The surface that the binder covers is a patch of helices and loops on an antitoxin from Bacteroidota, where hydrophobic side chains lie among acidic and polar ones. The binder is an antibody Fv. Its structures and all effects on binding come from a predictive model, so they are plausible estimates and not measurements.

Target sequence: MDYKKNTSNFAVVNEAINSYVTNLNTASIFNFNKENNSFSDFFDNKMLVIQVIKKGLPYKIFNAIKKIIPFTEDEWANYLNISKKSLQRYSNDKNHLFKPIHTEKIIELAEVTNFGKDVFDSTEQFYLWLNTPLFVFNNLKPSELLQDSYGKELVMEELNRIEHGIFG

Starting binder: VH: EVQLVESGGGLVQPGGSLRLSCAASGFTLSGKAMHWVRQAPGKGLEWVASIFISPSLAYYADSVKGRFTISADTSKNTAYLQMNSLRAEDTAVYYCARFIFDDDDDEDNRDYWGQGTLVTVSS VL: DIQMTQSPSSLSASVGDRVTITCRASQSILERLAWYQQKPGKAPKLLIYSATSLESGVPSRFSGSRSGTDFTLTISSLQPEDFATYYCQQQDSMPFTFGQGTKVEIK

Backbone model:
């Protein structure tokens, strides 16, 4: 494939999510339509997100998400609290489904990245910001806070402040 | 062809001010991070400041906080380093730089350095 | 701040020798380390990024490796044009600290 990878990677993720969701017997109940759904539409449909978490995310979709998120294999293993060896084993199993706890973390990081790339218009700047110790976080990095849901919410709040020109 | 060209260096007395410029060509600064790195004569490299351009966020080494201001003007495709309250220990060659960001599709995310501009702070 | 402890500070070697330069980070930086070469009066030139990746146009005699927080630059067969000072830089987080440098002199 010889095309712009950032744009097509989001399209690949959107297509993978849409394909997976159409096989969840409940997609129409949650008003999630196969056509014209964006990645942001998925995050806004909380009941559908819950069903995906409970069913488990296929490795194929995780692999597509990895292409739009700038985390290394070490970082992914750390966020998911699994060994790099386990993560490598899953990559060789085309039918692997992540457990609910891992699926939830993957979706959380995807949501943060989707918003962060909108805020900065740049994967480079967003990734550098994620690794910048911030005074508002008591000199912790945003990437360190993403380990849990409270930290994720703090990161999302700060990204929102940056978007509206309020820097902490 | 990407180029970074620094200018504005020179001799200044302690307590004085200088403004360095880094003119970029071959790519646009909008959406990029830019860095200033300095090297005192006969010494190693020291990171000084970085700027994210859109939104504009600036970061500084402790040794220059409160004295230096990094900025950019996207209409002129130029980054700046305003240096105030200069001290003898600020004597260095100042480089502007882009650090590599591993992105298969964007040649603008490679490693680029200017030629450097000398700042001498002396009585 | 992440301290980068680079060694040795200088070395002398003959053309054809294998040269090894090391950096240790004071905390995890994953693979986010670059190796630069600098000749007198010139800007630094990137050799290795992401600990092990060779930059385009850099001769294959240069290589990088990582073991935890220990990083190594190797020149497999030293050439006359490799006479320079070498720096590691962590690119994990600000401040983007450099090692102290290693001056490589040809005997």
């Amino acid at each position: 494939m010889d095309y712009k990878k950032n744009t097509s990677n989001f399209a690949v993720v959107n297509e993978a999510i849409n394909s997976y969701v159409t096989n969840l017997n409940t997609a129409s109940i949650f008003n999630f339509n196969k056509e014209n759904n964006s990645f942001s539409d998925f995050f806004d449909n909380k009941m559908l997100v819950i069903q995906v978490i409970k069913k488990g995310l296929p490795y194929k979709i995780f692999n597509a998400i990895k292409k739009i998120i700038p985390f290394t294999e070490d970082e992914w293993a750390n966020y998911l609290n699994i060994s790099k060896k386990s993560l490598q084993r899953y990559s060789n199993d085309k039918n692997h489904l992540f457990k609910p706890i891992h699926t939830e973390k993957i979706i959380e990081l995807a949501e943060v990245t989707n918003f962060g790339k909108d805020v900065f218009d740049s994967t480079e700047q967003f990734y550098l910001w994620l690794n910048t110790p911030l005074f508002v976080f008591n000199n912790l990095k945003p990437s360190e806070l993403l380990q849990d849901s409270y930290g994720k919410e703090l990161v999302m709040e700060e990204l929102n402040r940056i978007e509206h020109g309020i820097f902490g | 062809e990407v180029q970074l060209v620094e200018s504005g260096g020179g001799l200044v007395q302690p307590g004085g001010s200088l403004r360095l410029s880094c003119a970029a060509s071959g790519f646009t600064l909008s959406g990029k991070a830019m860095h200033w790195v300095r090297q005192a004569p006969g010494k190693g490299l020291e990171w000084v400041a970085s700027i994210f351009i859109s939104p504009s966020l600036a970061y500084y080494a402790d040794s220059v906080k409160g004295r230096f201001t990094i900025s950019a003007d996207t209409s002129k495709n130029t980054a700046y380093l305003q240096m105030n309250s200069l001290r003898a220990e600020d004597t260095a060659v100042y480089y502007c730089a882009r650090f590599i960001f591993d992105d298969d599709d964007d040649e603008d995310n490679r490693d680029y350095w200017g030629q450097g501009t000398l700042v001498t702070v002396s009585s | 701040d992440i301290q980068m402890t680079q060694s040795p500070s200088s070395l002398s070697a003959s053309v054809g020798d294998r040269v090894t330069i090391t950096c240790r980070a004071s905390q995890s930086i994953l693979e986010r380390l670059a190796w630069y070469q600098q000749k007198p009066g010139k800007a630094p030139k990137l050799l290795i990024y992401s600990a092990t990746s060779l930059e385009s146009g850099v001769p294959s005699r240069f290589s990088g490796s990582r073991s935890g927080t220990d990083f190594t630059l190797t020149i497999s067969s030293l050439q006359p044009e490799d006479f320079a000072t070498y720096y590691c830089q962590q690119q994990d987080s600000m401040p983007f600290t450099f090692g102290q440098g290693t001056k490589v002199e040809i005997k």

Binder residues carry the prefix H: (heavy chain) or L: (light chain), and target residues carry none. Numbering is sequential along each chain and follows no antibody scheme. In each round, a script mutates the best design so far, the incumbent, and the variant is compared with it.

Round 1 pairs H:p.Ala33Leu with H:p.Asp102Gly, and predicted affinity falls steeply. H:Ala33, in CDR-H1, only grazes Glu124, Gln125 and Leu128, while H:Asp102, in CDR-H3, has no stable partner. The variant cannot be placed reliably on the target. Added bulk or a floppier loop could be responsible, but the two cannot be separated here.

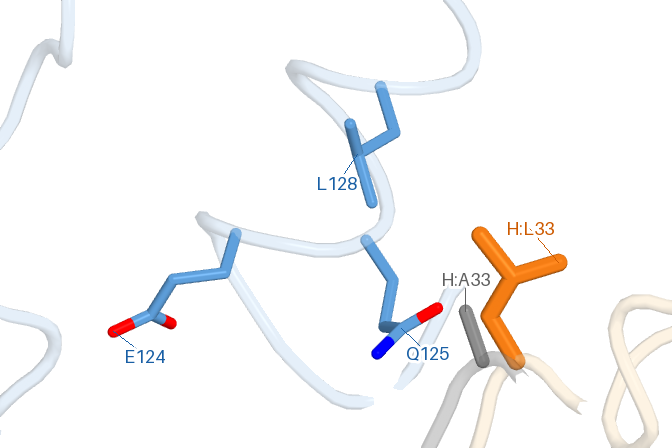
H:p.Ala33Leu near Glu124, Gln125 and Leu128, with the old side chain gray, the new one orange and target residues blue. In every panel, a dashed line is a polar contact in that particular model; some don't hold up in repeat predictions, and the text doesn't count them.

Round 2 brings H:p.Gly31Leu and L:p.Arg32Asn, with a large fall in predicted affinity. H:Gly31 in CDR-H1 hydrogen-bonds through its backbone to Ser122 and Gln125. L:Arg32 in CDR-L1 forms a salt bridge with Glu75 and both packs against and hydrogen-bonds to Tyr127. Asparagine lacks that reach and charge, and leucine may crowd the glycine's site. No dependable binding mode emerges.

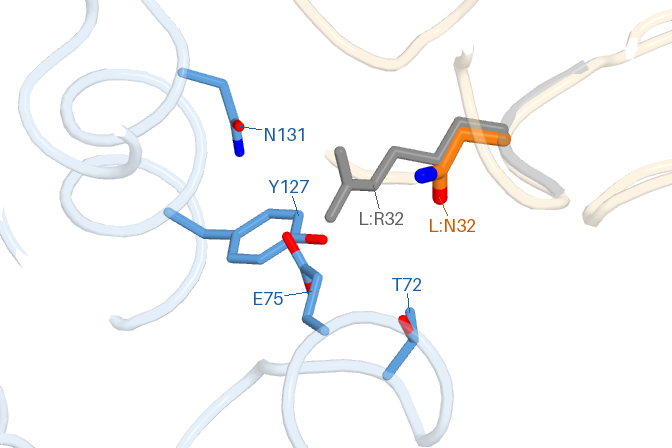
L:p.Arg32Asn overlaid on the incumbent's pose, with Thr72, Glu75, Tyr127 and Asn131.

Round 3 tests H:p.Ser56Ile alone. Predicted affinity falls sharply. This CDR-H2 serine has no lasting contact with the target, so the contacts do not explain why the variant's placement becomes uncertain.

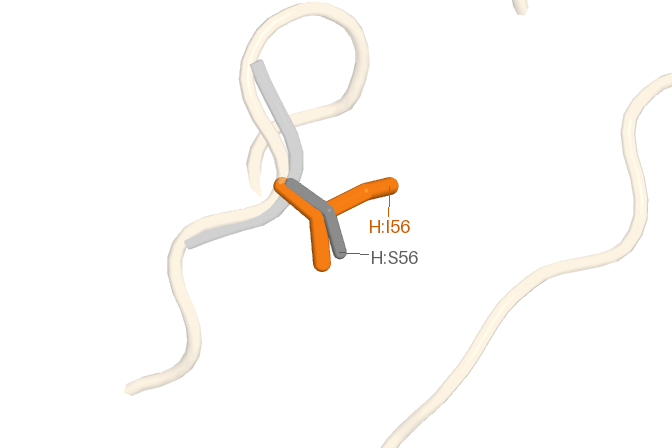
H:p.Ser56Ile, with no target residue near enough to be drawn.

With H:p.Phe101Leu in round 4, predicted affinity falls a long way. The CDR-H3 phenylalanine lies against Pro70, Thr123, Glu124 and Tyr127, and with leucine there is no trustworthy pose. The starting arrangement seems to depend on the ring's broad surface.

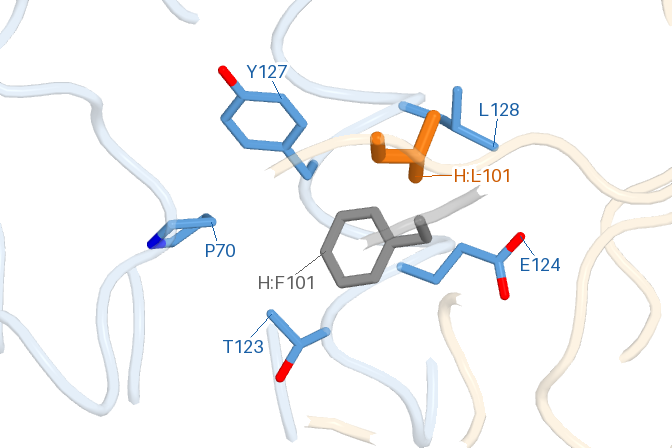
H:p.Phe101Leu among Pro70, Thr123, Glu124, Tyr127 and Leu128.

Round 5 tries L:p.Arg32His, and predicted affinity holds about level. Histidine keeps the packing and hydrogen bond with Tyr127 but gives up the Glu75 salt bridge. Elsewhere, the H:Ser54 backbone gains a bond to Gln125 and L:Leu30 leaves Asp74. The salt bridge thus looks dispensable while Tyr127 stays engaged. The incumbent keeps its arginine.

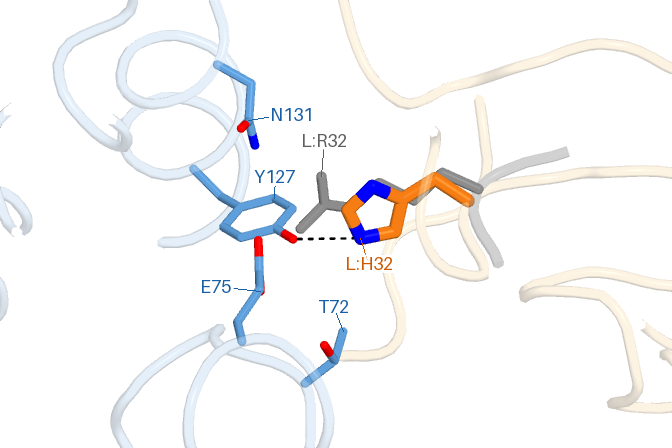
L:p.Arg32His beside Thr72, Glu75, Tyr127 and Asn131.

Round 6 combines H:p.Tyr59Asp and L:p.Leu30Tyr, and predicted affinity falls heavily. In the incumbent, H:Tyr59 of CDR-H2 rests on Thr132, and L:Leu30 of CDR-L1 on Asp74 and Glu75. The variant finds no convincing pose. Trading a ring for a negative charge near an acidic target could be costly, as could enlarging the leucine.

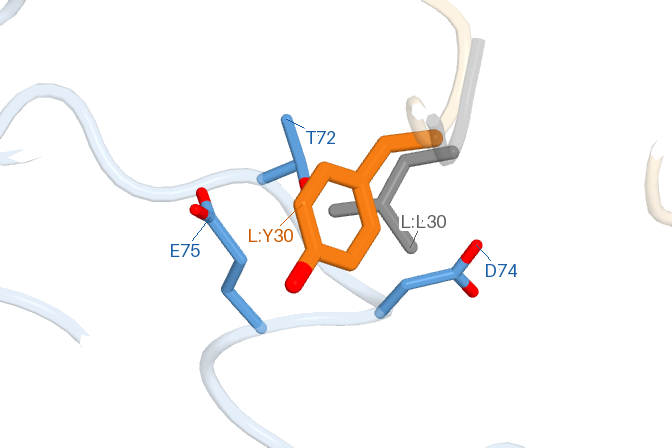
L:p.Leu30Tyr overlaid on the incumbent's pose, with Thr72, Asp74 and Glu75.

Round 7 makes H:p.Pro55Arg, H:p.Phe101Leu and L:p.Asp92Phe together. Predicted affinity rises, and this variant becomes the incumbent. In CDR-H2, H:Pro55 packs on Phe120 and Ile162, whereas arginine lies along Ile162 and Glu163 and hydrogen-bonds to the backbone of Val119 and Glu163. Its long stem and donor-rich tip suit hydrophobic surface bordered by carbonyls. In CDR-L3, L:Phe92 exchanges a salt bridge with Lys141 for packing on Asn131, while H:Leu101 merely brushes Glu124.

The pose also shifts, bringing H:Ser54 to Asp121 and H:Leu57 to Ile162, while CDR-H1 loses backbone bonds. No single mutation can take the credit, but the shift may explain why the leucine that is so costly in round 4 is now tolerated.

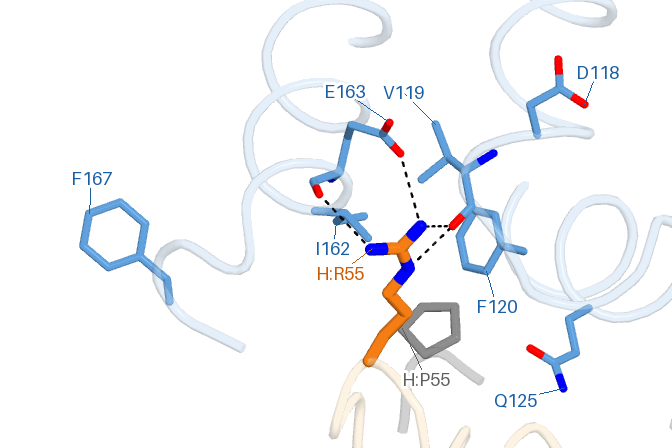
H:p.Pro55Arg with Asp118, Val119, Phe120, Ile162 and Glu163.

In round 8, H:p.Ser56Leu and L:p.Phe92Tyr leave predicted affinity essentially unchanged. H:Leu56, like the serine, has no steady partner. L:Tyr92 keeps the packing on Asn131 and adds a hydrogen bond to it, while the H:Asp102 backbone loses one to Ser122. Either ring appears acceptable, and neither mutation is kept.

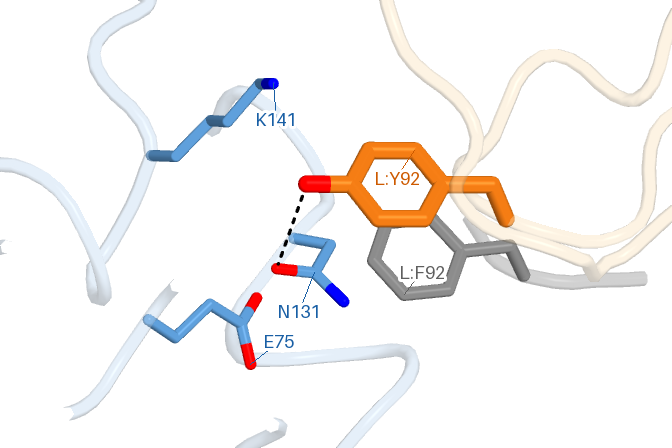
L:p.Phe92Tyr near Glu75, Asn131 and Lys141.

Round 9 introduces H:p.Tyr59His, H:p.Leu101Tyr and H:p.Asp104Gly, and predicted affinity falls drastically. In the incumbent, H:Tyr59 now packs on Leu134 and H:Leu101 hardly reaches Glu124. H:Asp104 in CDR-H3 sits near the like-charged Glu124 but lies against Ser122 and Thr123, bonding to the latter's backbone. The variant has no reliable pose, and the cause is unresolved, although this is another setback involving H:Tyr59.

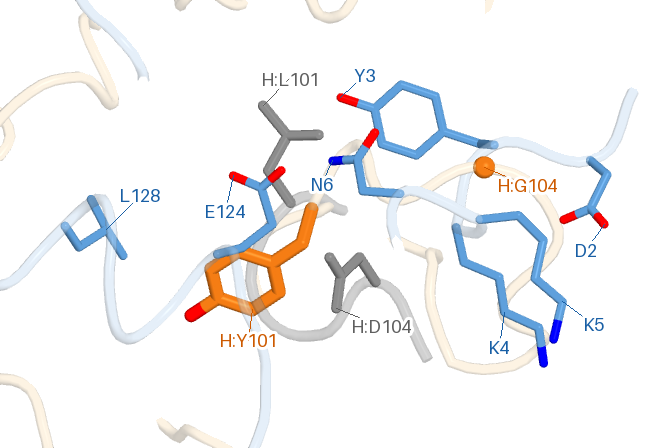
H:p.Asp104Gly and H:p.Leu101Tyr overlaid on the incumbent's pose, with Lys4, Lys5, Glu124 and Leu128.

Round 10 applies H:p.Ser54Ala, H:p.Leu101Ala and H:p.Asp106Glu, for a fall in predicted affinity. Without its hydroxyl, H:Ala54 in CDR-H2 can only lean on Asp121, where serine hydrogen-bonds. H:Ala101 remains marginal, and H:Glu106 in CDR-H3 is as unengaged as the aspartate. That loop gains a salt bridge to Lys5 but loses bonds to Ser122, Thr123 and Gln125, and H:Asp103 approaches Glu124. Lost hydrogen bonds and charge repulsion plausibly share the cost.

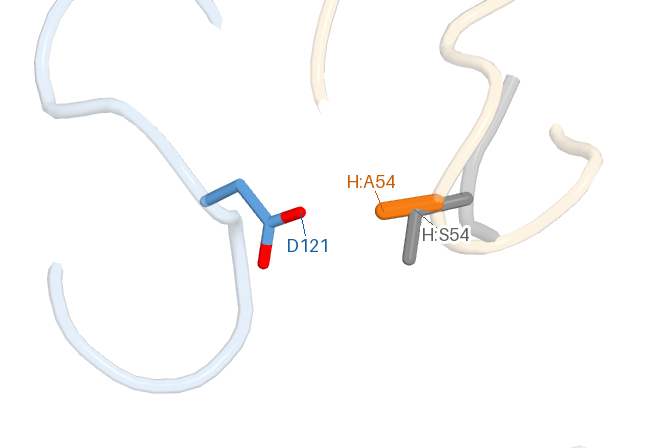
H:p.Ser54Ala next to Asp121.

Round 11 returns to H:p.Ala33Leu, this time alone. Predicted affinity rises, and the mutation is carried forward. Alanine scarcely reaches Gln125, whereas leucine packs against it, apparently filling spare room. H:Arg55 adds packing on Val119, L:Phe92 reaches Tyr127 and H:Tyr59 bonds to Trp129, although H:Phe52 leaves Leu128 and CDR-H3 sheds some bonds. Both the background and the accompanying mutation differ from round 1, so either could explain the contrast.

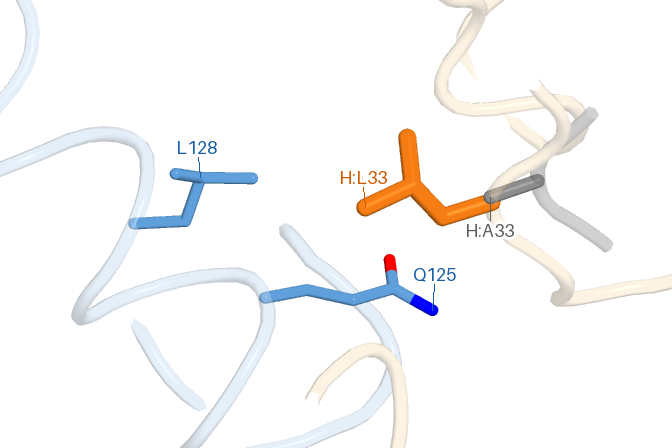
H:p.Ala33Leu beside Gln125 and Leu128.

Round 12 groups H:p.Asp103Asn, L:p.Leu30His and L:p.Met94Lys. The fall in predicted affinity is large. H:Asp103 only skims the target, and L:Leu30 rests on Thr72. L:Met94 in CDR-L3 packs on Leu128 and Thr132, with a backbone hydrogen bond to Thr132. A charge in that partly hydrophobic site is a likely problem, but the variant's pose is too uncertain to tell.

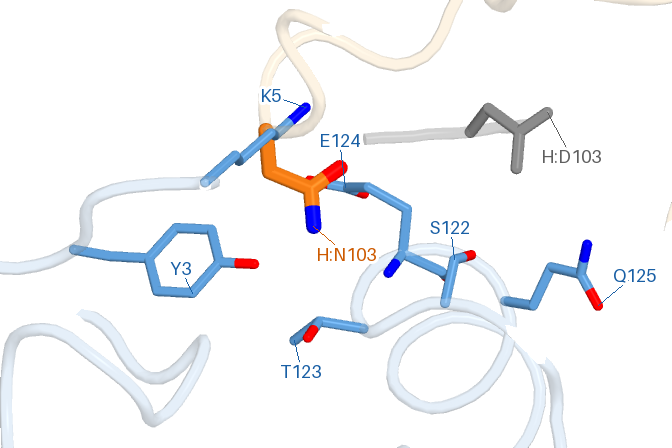
H:p.Asp103Asn overlaid on the incumbent's pose, with Lys5, Ser122, Glu124 and Gln125.

Under H:p.Leu57Phe in round 13, predicted affinity falls. The CDR-H2 leucine nestles against Phe120, Ile162 and Phe167, and the ring misses Phe167. H:Arg55 swaps its bond to the Glu163 backbone for a salt bridge. H:Phe52 regains Leu128, but the H:Tyr59 bond to Trp129 and the L:Phe92 packing on Tyr127 vanish. A larger, rigid side chain seems to unsettle its neighbours.

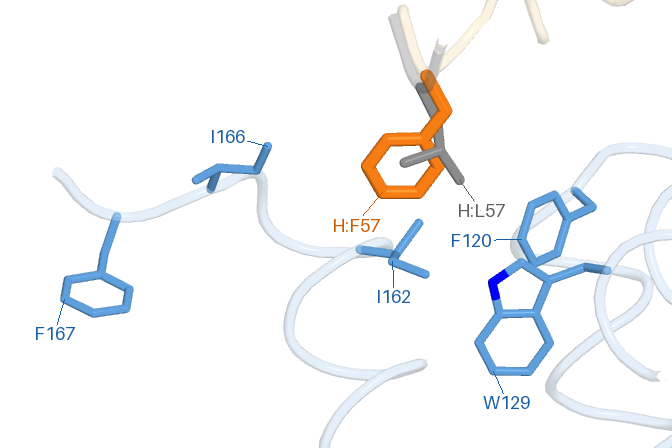
H:p.Leu57Phe among Phe120, Trp129, Ile162, Ile166 and Phe167.

Round 14 tests L:p.Met94His, and predicted affinity falls severely. With methionine no longer covering Leu128 and Thr132, no credible pose remains. This isolated change suggests that the site needs a flexible, nonpolar side chain, which would also fit the lysine variant of round 12.

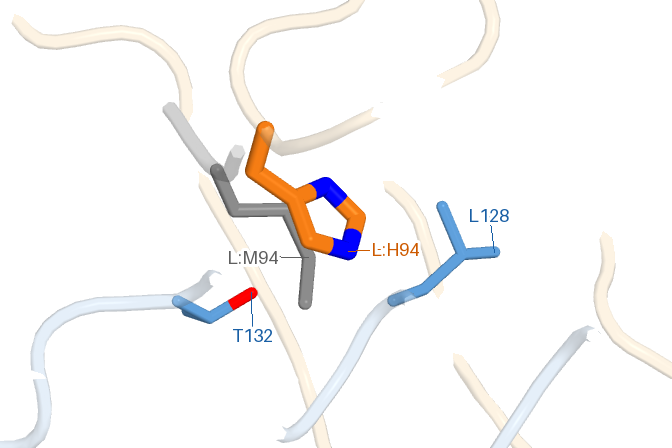
L:p.Met94His against Leu128 and Thr132.

In round 15, H:p.Gly31Phe comes with H:p.Asp104Tyr, and predicted affinity falls. H:Phe31 keeps the backbone bond to Gln125 and adds packing on Asp121, but H:Leu33 comes off Gln125. H:Tyr104 packs only on Glu124, giving up the aspartate's contacts with Lys5, Ser122 and Thr123 and its bonds to the target backbone. The new rings may displace more than they add, even with a nearby negative charge removed.

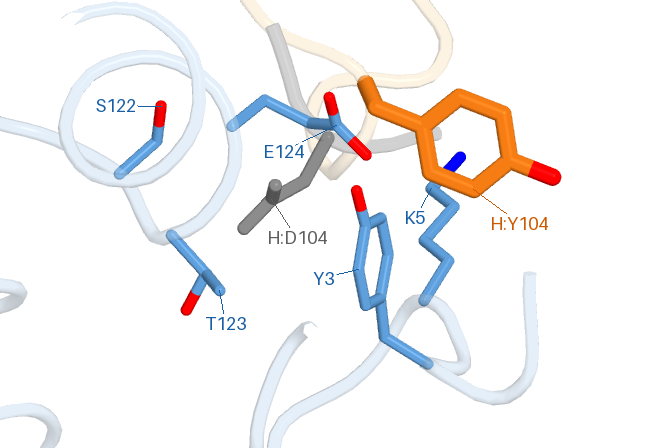
H:p.Asp104Tyr with Tyr3, Lys5, Ser122, Thr123 and Glu124.

Round 16 joins H:p.Asp102His to L:p.Leu30Asn. Predicted affinity rises, making this the new incumbent. H:Asp102 only grazes Ser122, Glu124 and Gln125, whereas histidine packs on Glu124 without a negative charge. L:Asn30 retains leucine's contact with Thr72, and its amide adds hydrogen bonds to Glu75 and Tyr127. Either mutation or both may drive the gain, which comes despite H:Asp104 losing its hold on Thr123 and Glu124.

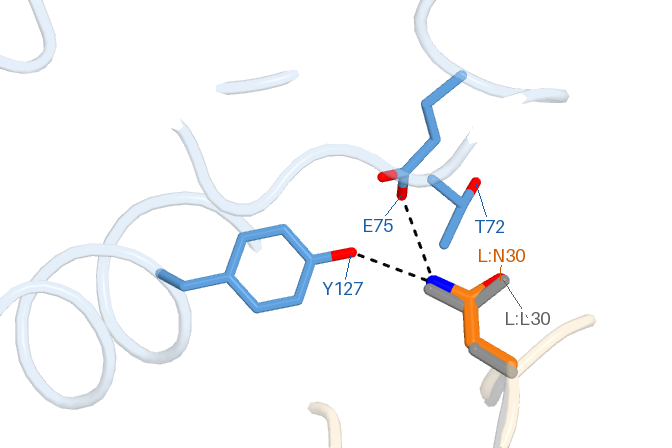
L:p.Leu30Asn with Thr72, Glu75 and Tyr127.

Round 17 tries H:p.Ala58Pro with H:p.Asp104Ser, and predicted affinity hardly moves. Neither the CDR-H2 position nor the CDR-H3 position contacts the target consistently, before or after, which probably explains the tolerance. The incumbent stays.

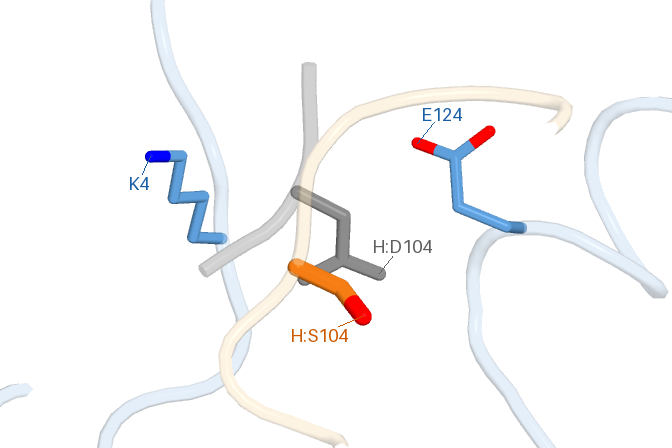
H:p.Asp104Ser near Lys4 and Glu124.

The best design overall is that of round 16, carrying H:p.Ala33Leu, H:p.Pro55Arg, H:p.Phe101Leu, H:p.Asp102His, L:p.Leu30Asn and L:p.Asp92Phe. Its predicted affinity is far above that of the start, and its interface is modelled with confidence.

Final binder: VH: EVQLVESGGGLVQPGGSLRLSCAASGFTLSGKLMHWVRQAPGKGLEWVASIFISRSLAYYADSVKGRFTISADTSKNTAYLQMNSLRAEDTAVYYCARFILHDDDDEDNRDYWGQGTLVTVSS VL: DIQMTQSPSSLSASVGDRVTITCRASQSINERLAWYQQKPGKAPKLLIYSATSLESGVPSRFSGSRSGTDFTLTISSLQPEDFATYYCQQQFSMPFTFGQGTKVEIK

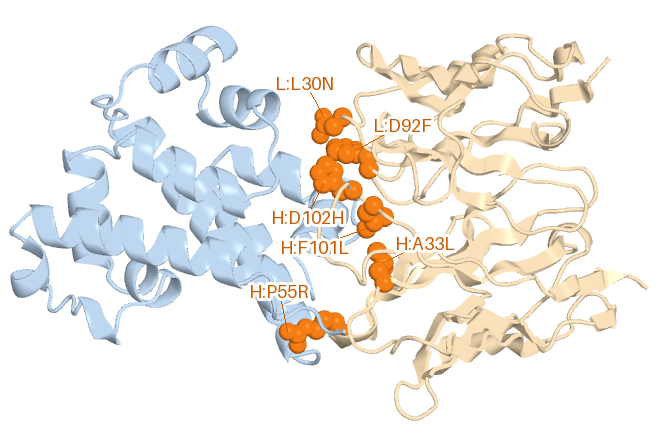
The whole final complex, with the target pale blue, the binder pale orange and side chains that differ from the start as orange spheres.

On this target, the predictions favor well-fitted nonpolar packing ringed by hydrogen bonds. The clearest preferences, each tested by a single mutation, are for H:Leu33 against Gln125, H:Leu57 against Phe120 and Ile162, and flexible L:Met94 over Leu128 and Thr132. Aromatic side chains complete the packing, with H:Phe52 on Phe120 and Gln125, L:Phe96 on Leu128, L:Phe92 on Tyr127 and Asn131, and H:Tyr59 on Leu134, where it also bonds to Trp129.

At the polar edges, the favored design supplies hydrogen-bond donors, though their individual contributions are not isolated. H:Arg55 reaches the backbone of Asp118, Val119 and Glu163, H:Ser54 meets Asp121, and L:Asn30 links Glu75 and Tyr127. Glu124 is met by H:His102 and by a salt bridge from L:Arg32, which also packs on Tyr127.

The predictions argue against a polar side chain in place of L:Met94 or a ring in place of H:Leu57. More tentatively, they discourage replacing H:Tyr59, enlarging H:Gly31, putting rings in place of L:Asn30 or bringing acidic residues up to Glu124. These preferences can depend on the surrounding sequence and pose, so a mutation that lowers predicted affinity in one design may merit another test once the interface has moved.